The target, a YCII-related domain-containing protein: MEYMILIYADEARYEAMEEGQMASLMAEFAGYTQALEAAGVLRGGGELAPVGSATSVRVRNGKPVVTDGPFAETKEQLGGYYLLACANLDEALVWAGRCPVASLGTIEVRPVTA

The starting nanobody, numbered sequentially along its chain, as is the target: DVQLVESGGGSVQAGGSLRLSCAASGKTGGIFAMGWFRQAPGKEREGVAAGRTRSGKTYYADSVKGRFTVSLDNAENTVYLQMNSLKPEDTALYYCAASLRLLSPALDPNGMNYWGQGTQVTVSS

A model of the two together, with the target as the first chain:
């Protein structure tokens, strides 16, 4: 089954990082991605821009409403994702726990049903 | 999208000063860093000075530390570079750049998503 790995963190924590911390985190992500590839579970992924770049759209009474910013204000913001093909949820949770941001923020694991 | 417009370049004698400015316009809410890069003839583009837009933390290349000061005016989406004690080796095309990247060093040109057209700085001896 495919699972979304949704990577949440407080963006202020990235801004506060020293250059050495940032370089280490980038290297950890490169290694994590290589491990996913080597295990044959990686199907996709992406880094997202900060939530200040988001645009939200909804339709009310047949009329589009377009607003700057994310739909919701949150303590931790979605900053990236992976799409994994795992045998079960337990395998996906093992990979989620290994994500470099798991110790800084939160990893949400959600099955893809279609 | 984001547009970057530099100004303030020119010619100056060694030991002189110049102040560059760069105004960002458009969808600027996601800008995580802004800064200055330069390219001298026959050389690769290099990071000079940059700042984080929320914390105000600043970063400098070793070659300009103590001589150049970068500052950000978040209310006007503008980044400045005060260049003091200019040397002939500072002669280059200076670019403003902005990043949307959460995970990128502030002086890494590969982490920049938007670039200005550049402004020439020429320092004569």
């Amino acid at each position: 089954m495919e699972y979304m790995i949704l990577i949440y963190a407080d963006e202020a924590r990235y801004e506060a990082m020293e250059e050495g911390q940032m370089a280490s985190l980038m290297a950890e992500f490169a290694g994590y991605t290589q491990a996913l590839e080597a295990a044959g579970v990686l199907r996709g992924g992406g880094e997202l821009a900060p939530v200040g770049s988001a645009t939200s759209v909804r339709v009310r009474n047949g009329k589009p409403v377009v607003t700057d910013g994310p739909f919701a204000e949150t303590k931790e913001q979605l900053g990236g994702y992976y799409l994994l093909a795992c045998a079960n949820l337990d395998e996906a949770l093992v990979w989620a726990g290994r994500c470099p941001v798991a110790s800084l923020g939160t990893i949400e694991v959600r099955p893809v049903t279609a | 999208d984001v547009q970057l417009v530099e100004s303030g370049g020119g010619s100056v004698q060694a030991g002189g000063s110049l102040r560059l400015s760069c105004a960002a316009s458009g969808k600027t809410g996601g800008i995580f860093a802004m800064g200055w890069f330069r390219q001298a003839p026959g050389k690769e583009r290099e990071g000079v000075a940059a700042g984080r837009t929320r914390s105000g933390k600043t970063y400098y290349a070793d070659s300009v530390k103590g001589r150049f000061t970068v500052s950000l005016d978040n209310a006007e989406n503008t980044v400045y570079l005060q260049m003091n004690s200019l040397k002939p080796e500072d002669t280059a095309l200076y670019y403003c750049a902005a990043s949307l990247r959460l995970l990128s060093p502030a002086l890494d040109p590969n982490g920049m998503n938007y670039w200005g057209q550049g402004t020439q700085v020429t320092v004569s001896s």

All structures and effects on binding described here were computed, not measured.

The first design, L100I, was predicted to perform better against the target than the starting nanobody. This CDR3 position packed against the target's A49 with either side chain, so the contacts did not clearly explain the gain, although the binder's K57 added a hydrogen bond to the backbone of target A16. L100I became the baseline.

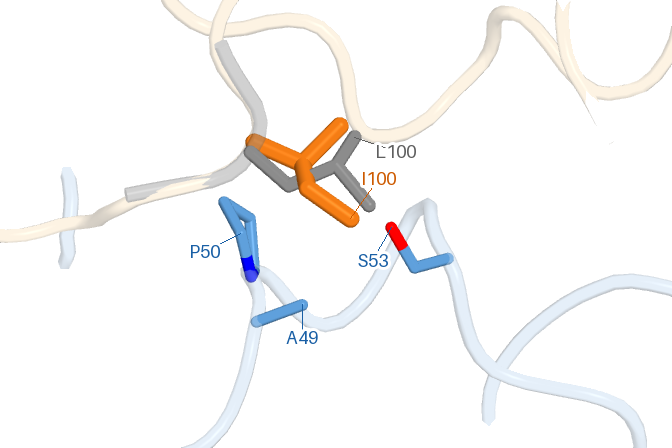
L100I beside target A49, P50 and S53, with the old side chain in gray, the new one in orange and target residues in blue. Dashes in these pictures mark polar contacts in a single prediction; the text goes by what most predictions agree on, which may be fewer bonds.

Predicted binding after G29S+L102F+P105L remained comparable, and the baseline stayed. In CDR1, S29 hydrogen-bonded to the backbone of target G52. In CDR3, F102 kept the leucine's contacts with target Y14 and P50 but lost E11 and G79, while L105 reached beyond the proline's partner, M26, to E19, M22 and A23. Gains and losses may have cancelled.

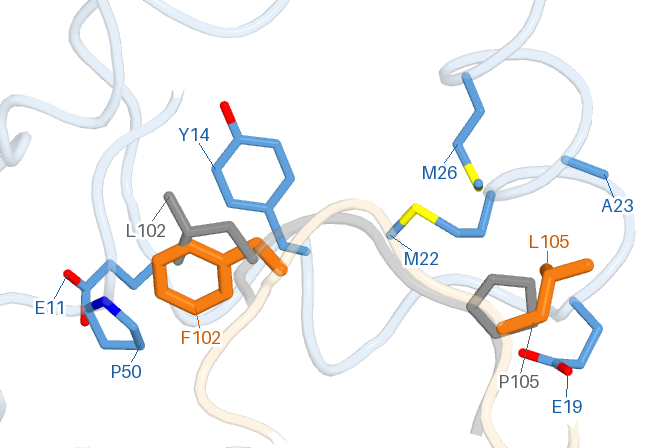
L102F and P105L with target E11, Y14, E19, M22, A23, M26 and P50.

With L102F alone, the binder was predicted to hold the target less firmly. The ring still lay against target E11, Y14 and P50, exchanging G79 for A49, and the binder's S55 lost a hydrogen bond to target E15. These modest shifts offered no clear cause, and leucine stayed.

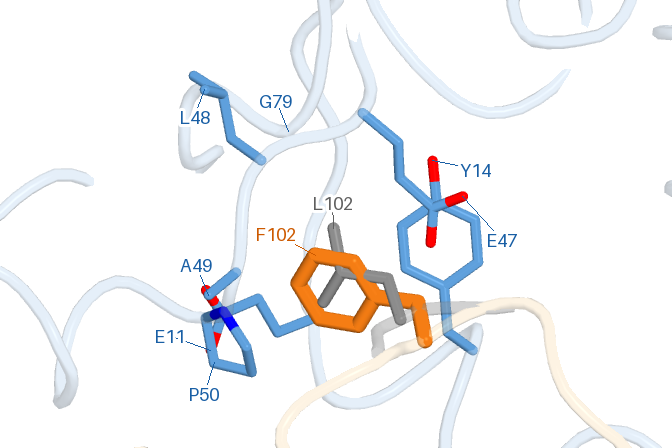
L102F among target E11, Y14, A49, P50 and G79.

G30S loosened the modelled hold by a large margin and was dropped. The CDR1 glycine had only grazed target P50, G52 and S53. Serine packed against S53, but the binder's K27 lost both its salt bridge to target D68 and its hydrogen bond to the backbone of A54. Glycine allows backbone shapes that other residues disfavor, so replacing it may have shifted the loop.

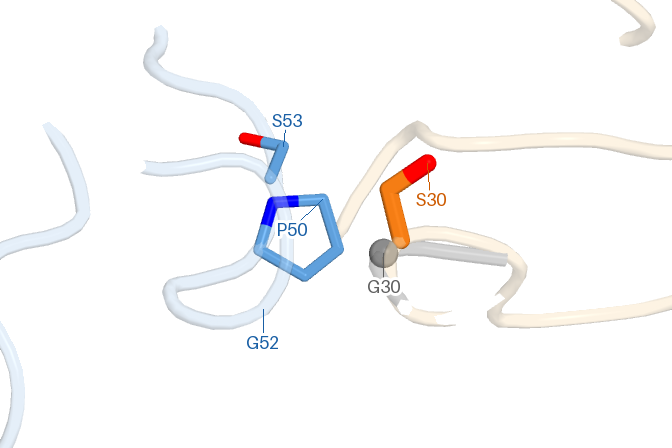
G30S next to target P50, G52 and S53.

The G30T+S55H+A106P variant performed far worse than the baseline in the prediction, and no reliable bound structure emerged. Previously, S55 in CDR2 had hydrogen-bonded to target E15, and the backbone of A106 in CDR3 to target E19. Proline lacks a backbone NH to donate, which could have mattered, but the loss could not be assigned to any one edit.

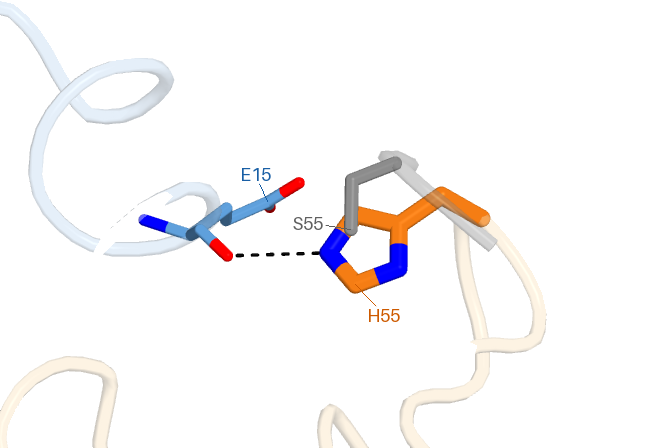
S55H with target E15.

Computed binding deteriorated after R54K+I100L+L102K. K54 in CDR2 kept the arginine's contacts with target E15, and L100 still rested on target A49. K102 hydrogen-bonded to the backbone of target L48 but no longer packed against E11 or G79. Elsewhere, the binder's R52 lost its salt bridge to target E19. The baseline was unchanged.

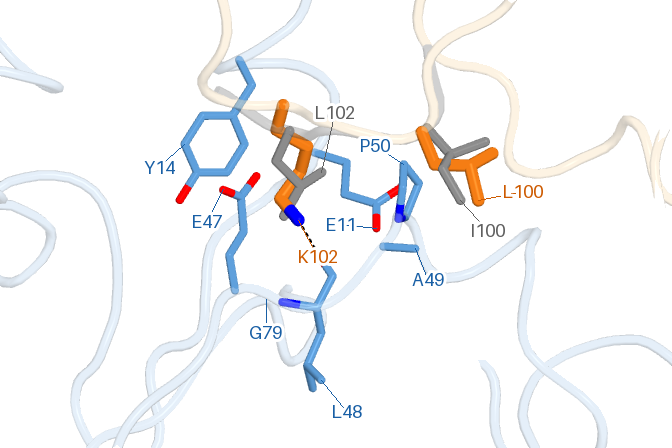
L102K and I100L with target E11, Y14, E47, L48, A49, P50 and G79.

With L102K by itself, the binder was also expected to grip less firmly. Lysine retained all the leucine's packing partners and added hydrogen bonds involving target E47, L48 and G79. A likely explanation is that these bonds did not repay the cost of taking a charged group out of water and placing it near target Y14 and P50. The edit was set aside.

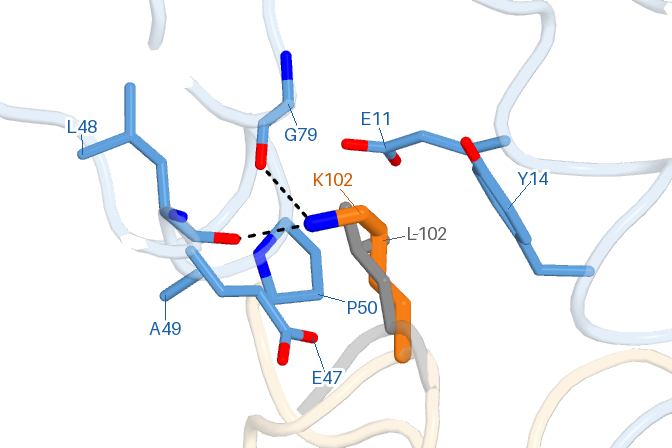
L102K among target E11, Y14, E47, L48, P50 and G79.

G29Y weakened the predicted hold. Where glycine had brushed target G52 and S53, tyrosine extended to D68, and the binder's K27 lost its hydrogen bonds to target A54 and T55. The bulky ring may have disturbed that neighboring lysine, and it was not kept.

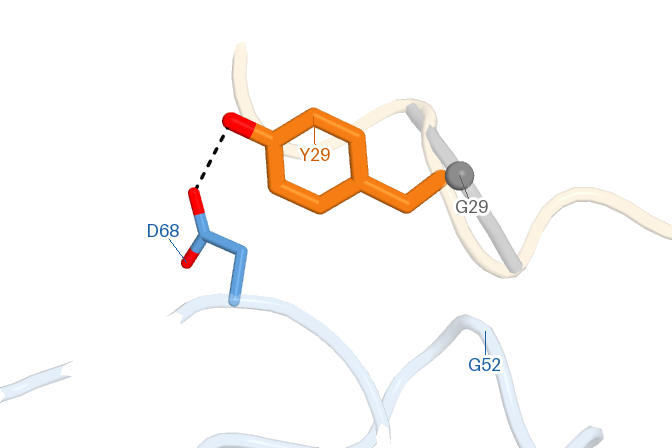
G29Y with target G52 and D68.

The A33R+I100L+P105L variant was predicted to outperform the baseline. R33 in CDR1 just reached target E19, whereas alanine had made no lasting contact, and the restored L100 still met target A49. L105 again spread from the proline's contact with target M26 to E19, M22 and A23. Leucine plausibly suited this largely nonpolar helix face, though none of the edits could be credited separately. This design became the baseline.

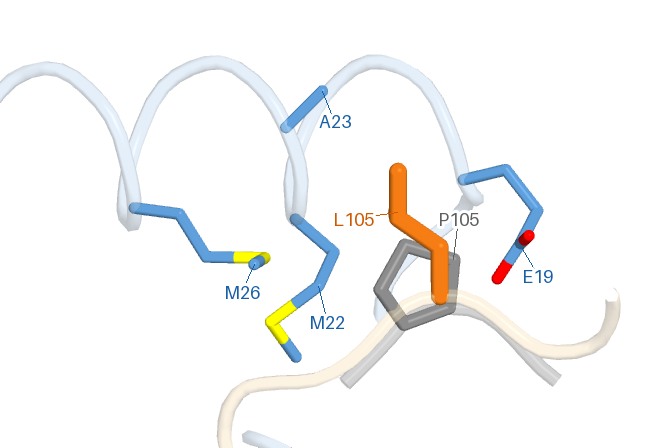
P105L against target E19, M22, A23 and M26.

Modelled binding after G30L+F32M+L103M stayed about level, so the baseline stood. L30 leaned on target S53, and position 32 in CDR1 switched from target E15 to P50. In CDR3, M103 kept the leucine's contacts with target Y14, M22, L25 and F29 and added M26, suggesting that this hydrophobic patch could accept another flexible, nonpolar side chain. The binder's K27 lost its salt bridge to target D68, while R33 gained one to E15.

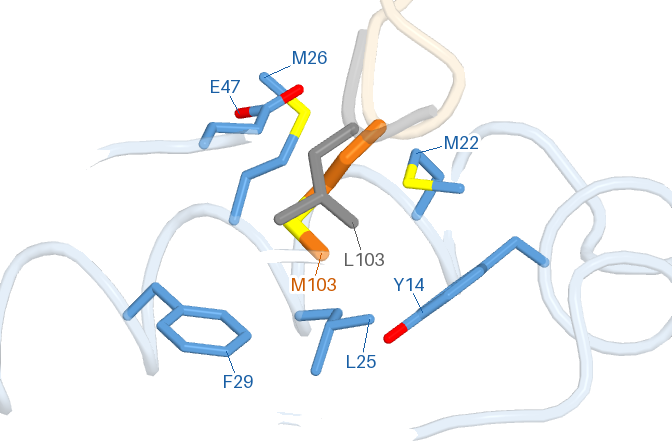
L103M with target Y14, M22, L25, M26, F29 and E47.

With L105H, the binder held the target less firmly in the model. Histidine hydrogen-bonded to target E19 and still touched A23 and M26, but it gave up the leucine's packing on E19 and M22. The binder's A106 also lost its backbone bond to E19. Nonpolar coverage of this helix seemed more valuable than the new polar contact, and L105 stayed.

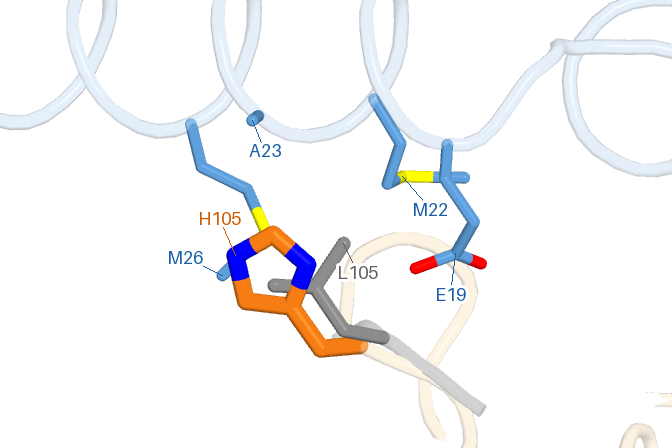
L105H against target E19, M22, A23 and M26.

L102Y+L103H+S104W greatly loosened the predicted hold and left no dependable model of the complex. The two leucines had covered target E11, Y14, M22, L25, F29 and P50, while S104 had only skimmed E19, M22 and M26. A run of rings may have been too bulky or too polar for this stretch of CDR3, but that remained a guess.

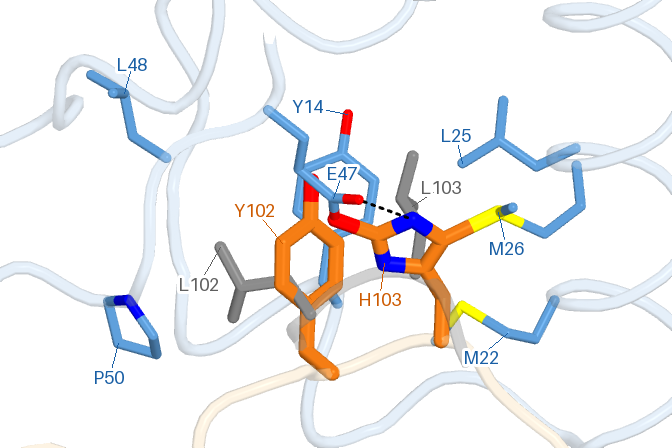
L103H and L102Y with target Y14, M22, L25, M26, E47, L48 and P50.

The G29T+L102R+L103R variant was computed to perform worse than the baseline. T29 hydrogen-bonded to the backbone of target G52. Both arginines preserved the leucines' packing and added salt bridges, R102 to target E11 and R103 to target E47. As with lysine at 102, burying charge on a hydrophobic surface may have cost more than the new bonds returned, though the edits were not separated. None was kept.

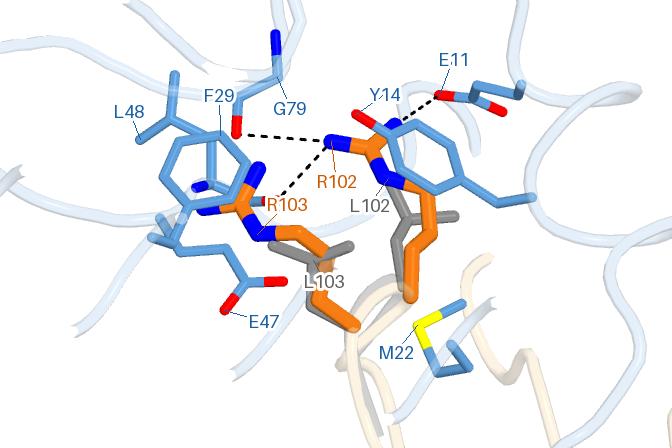
L102R and L103R with target E11, Y14, M22, F29, E47, L48 and G79.

Predicted binding was little changed after K27M+Y59H+L100I. In CDR1, M27 gave up the lysine's salt bridge to target D68 and lay only loosely by S53 and T55. H59 in CDR2 packed on target E19 as tyrosine had, and I100 stayed on target A49. The salt bridge thus appeared dispensable in this combination, but the baseline remained in place.

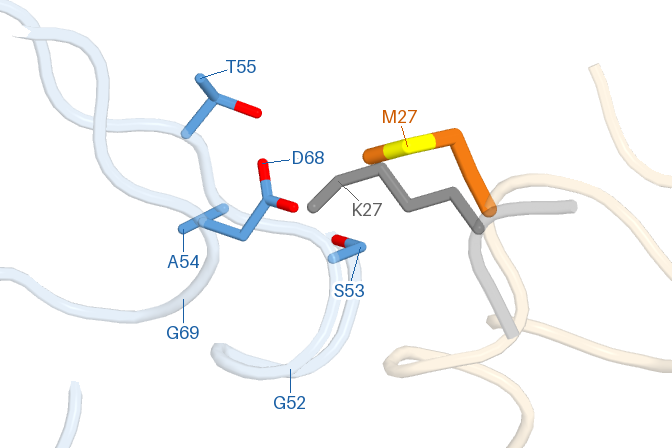
K27M near target S53, A54, T55 and D68.

With R101T, the binder was expected to hold the target less tightly. The CDR3 arginine had formed a salt bridge with target E47, which the short, neutral threonine scarcely reached. That charge pair probably contributed to the predicted binding, and R101 was retained.

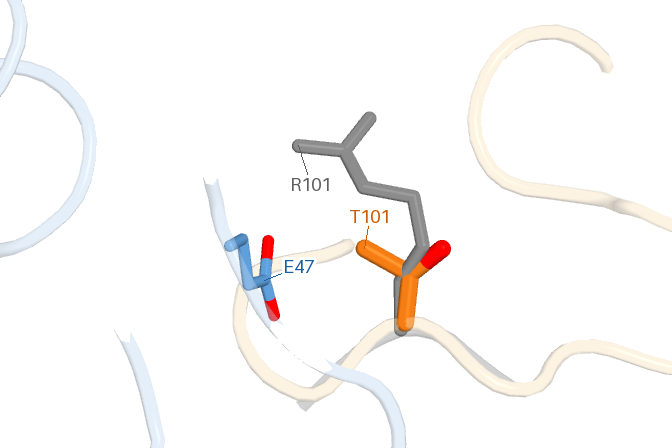
R101T beside target E47.

G30I slackened the computed hold. Like serine and leucine before it, isoleucine packed against target S53 while the binder's K27 lost its salt bridge to D68. This time the binder's R54 also lost its bridge to target E11. Side chains at 30 seemed to unsettle nearby contacts, although the design containing leucine had broken even. Glycine stayed.

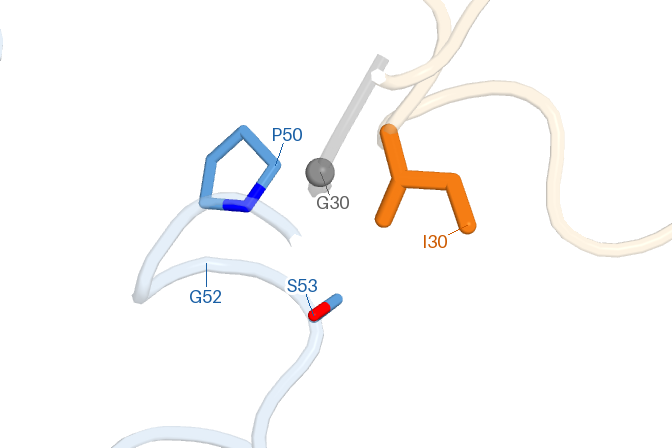
G30I next to target P50, G52 and S53.

The R54K+L102F+M112Y variant did better than the baseline in the prediction and replaced it. K54 kept packing against target E15 but lost the arginine's salt bridge to E11. F102 added target E15 to the leucine's partners, E11, Y14 and P50. Position 112 in CDR3 made no persistent target contact as either methionine or tyrosine. The contacts did not readily explain the gain. Since L102F alone had done worse on an earlier baseline, either its effect depended on context or the other edits outweighed it.

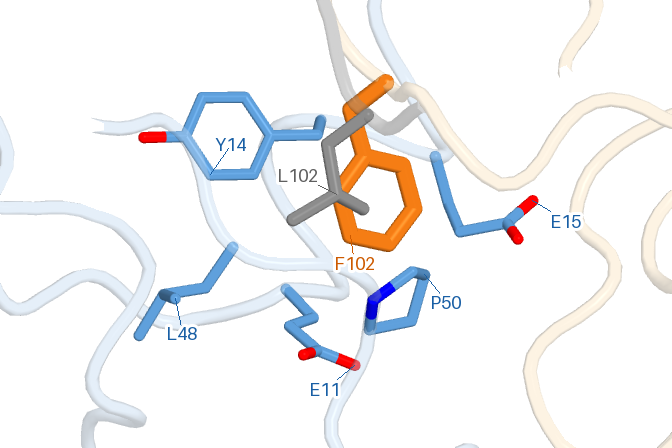
L102F among target E11, Y14, E15, L48 and P50.

Modelled binding after R52K remained much the same. The CDR2 arginine had hydrogen-bonded to the backbones of target E15 and M17. Lysine kept the bond to E15 and packed against that residue, but let go of M17. Either long, positive side chain seemed to serve, and the baseline kept R52.

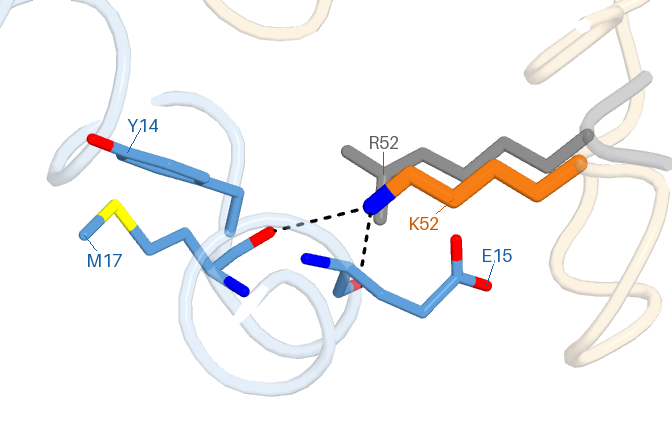
R52K with target Y14, E15 and M17.

The best design overall carried A33R+R54K+L102F+P105L+M112Y, with position 100 back at its original leucine. It was predicted to bind far better than the starting nanobody, with a confidently modelled interface.

Its sequence: DVQLVESGGGSVQAGGSLRLSCAASGKTGGIFRMGWFRQAPGKEREGVAAGRTKSGKTYYADSVKGRFTVSLDNAENTVYLQMNSLKPEDTALYYCAASLRFLSLALDPNGYNYWGQGTQVTVSS

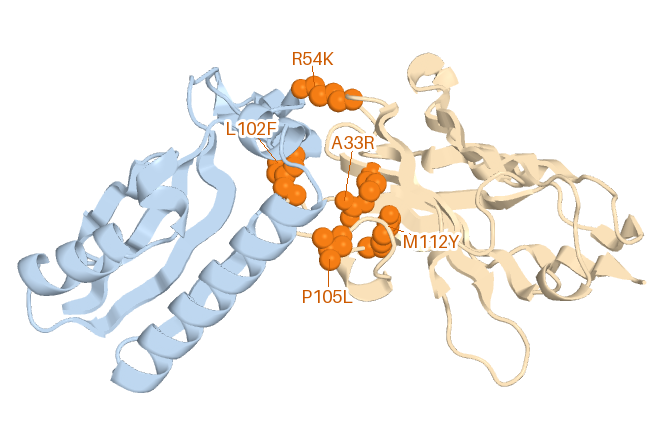
The whole final complex, with the target in pale blue, the binder in pale orange and side chains that differ from the start as orange spheres.

Against this target, the predictions favored a nonpolar CDR3 core. That meant leucine or, depending on context, phenylalanine at 102 against target Y14 and P50; leucine or perhaps methionine at 103 against M22, L25 and F29; and leucine at 105 along E19, A23 and M26. Either leucine or isoleucine served at 100, over target A49.

Around that core, the predictions favored positive side chains facing the target's acidic rim, most clearly R101 paired with target E47. The best design also paired binder K27 with target D68 and binder K57 with target E18, and set arginine at 52 and lysine at 54 against target E15. Binder F32 packed on E15 too, while Y59 and the backbone of A106 met target E19.

The predictions argued against charged residues at 102 or 103, histidine at 105, a run of rings at 102 to 104 and tyrosine at 29, and glycine was the safest choice at 30. Designs that added hydrogen bonds or salt bridges at the expense of the core's nonpolar character were consistently predicted to bind less well.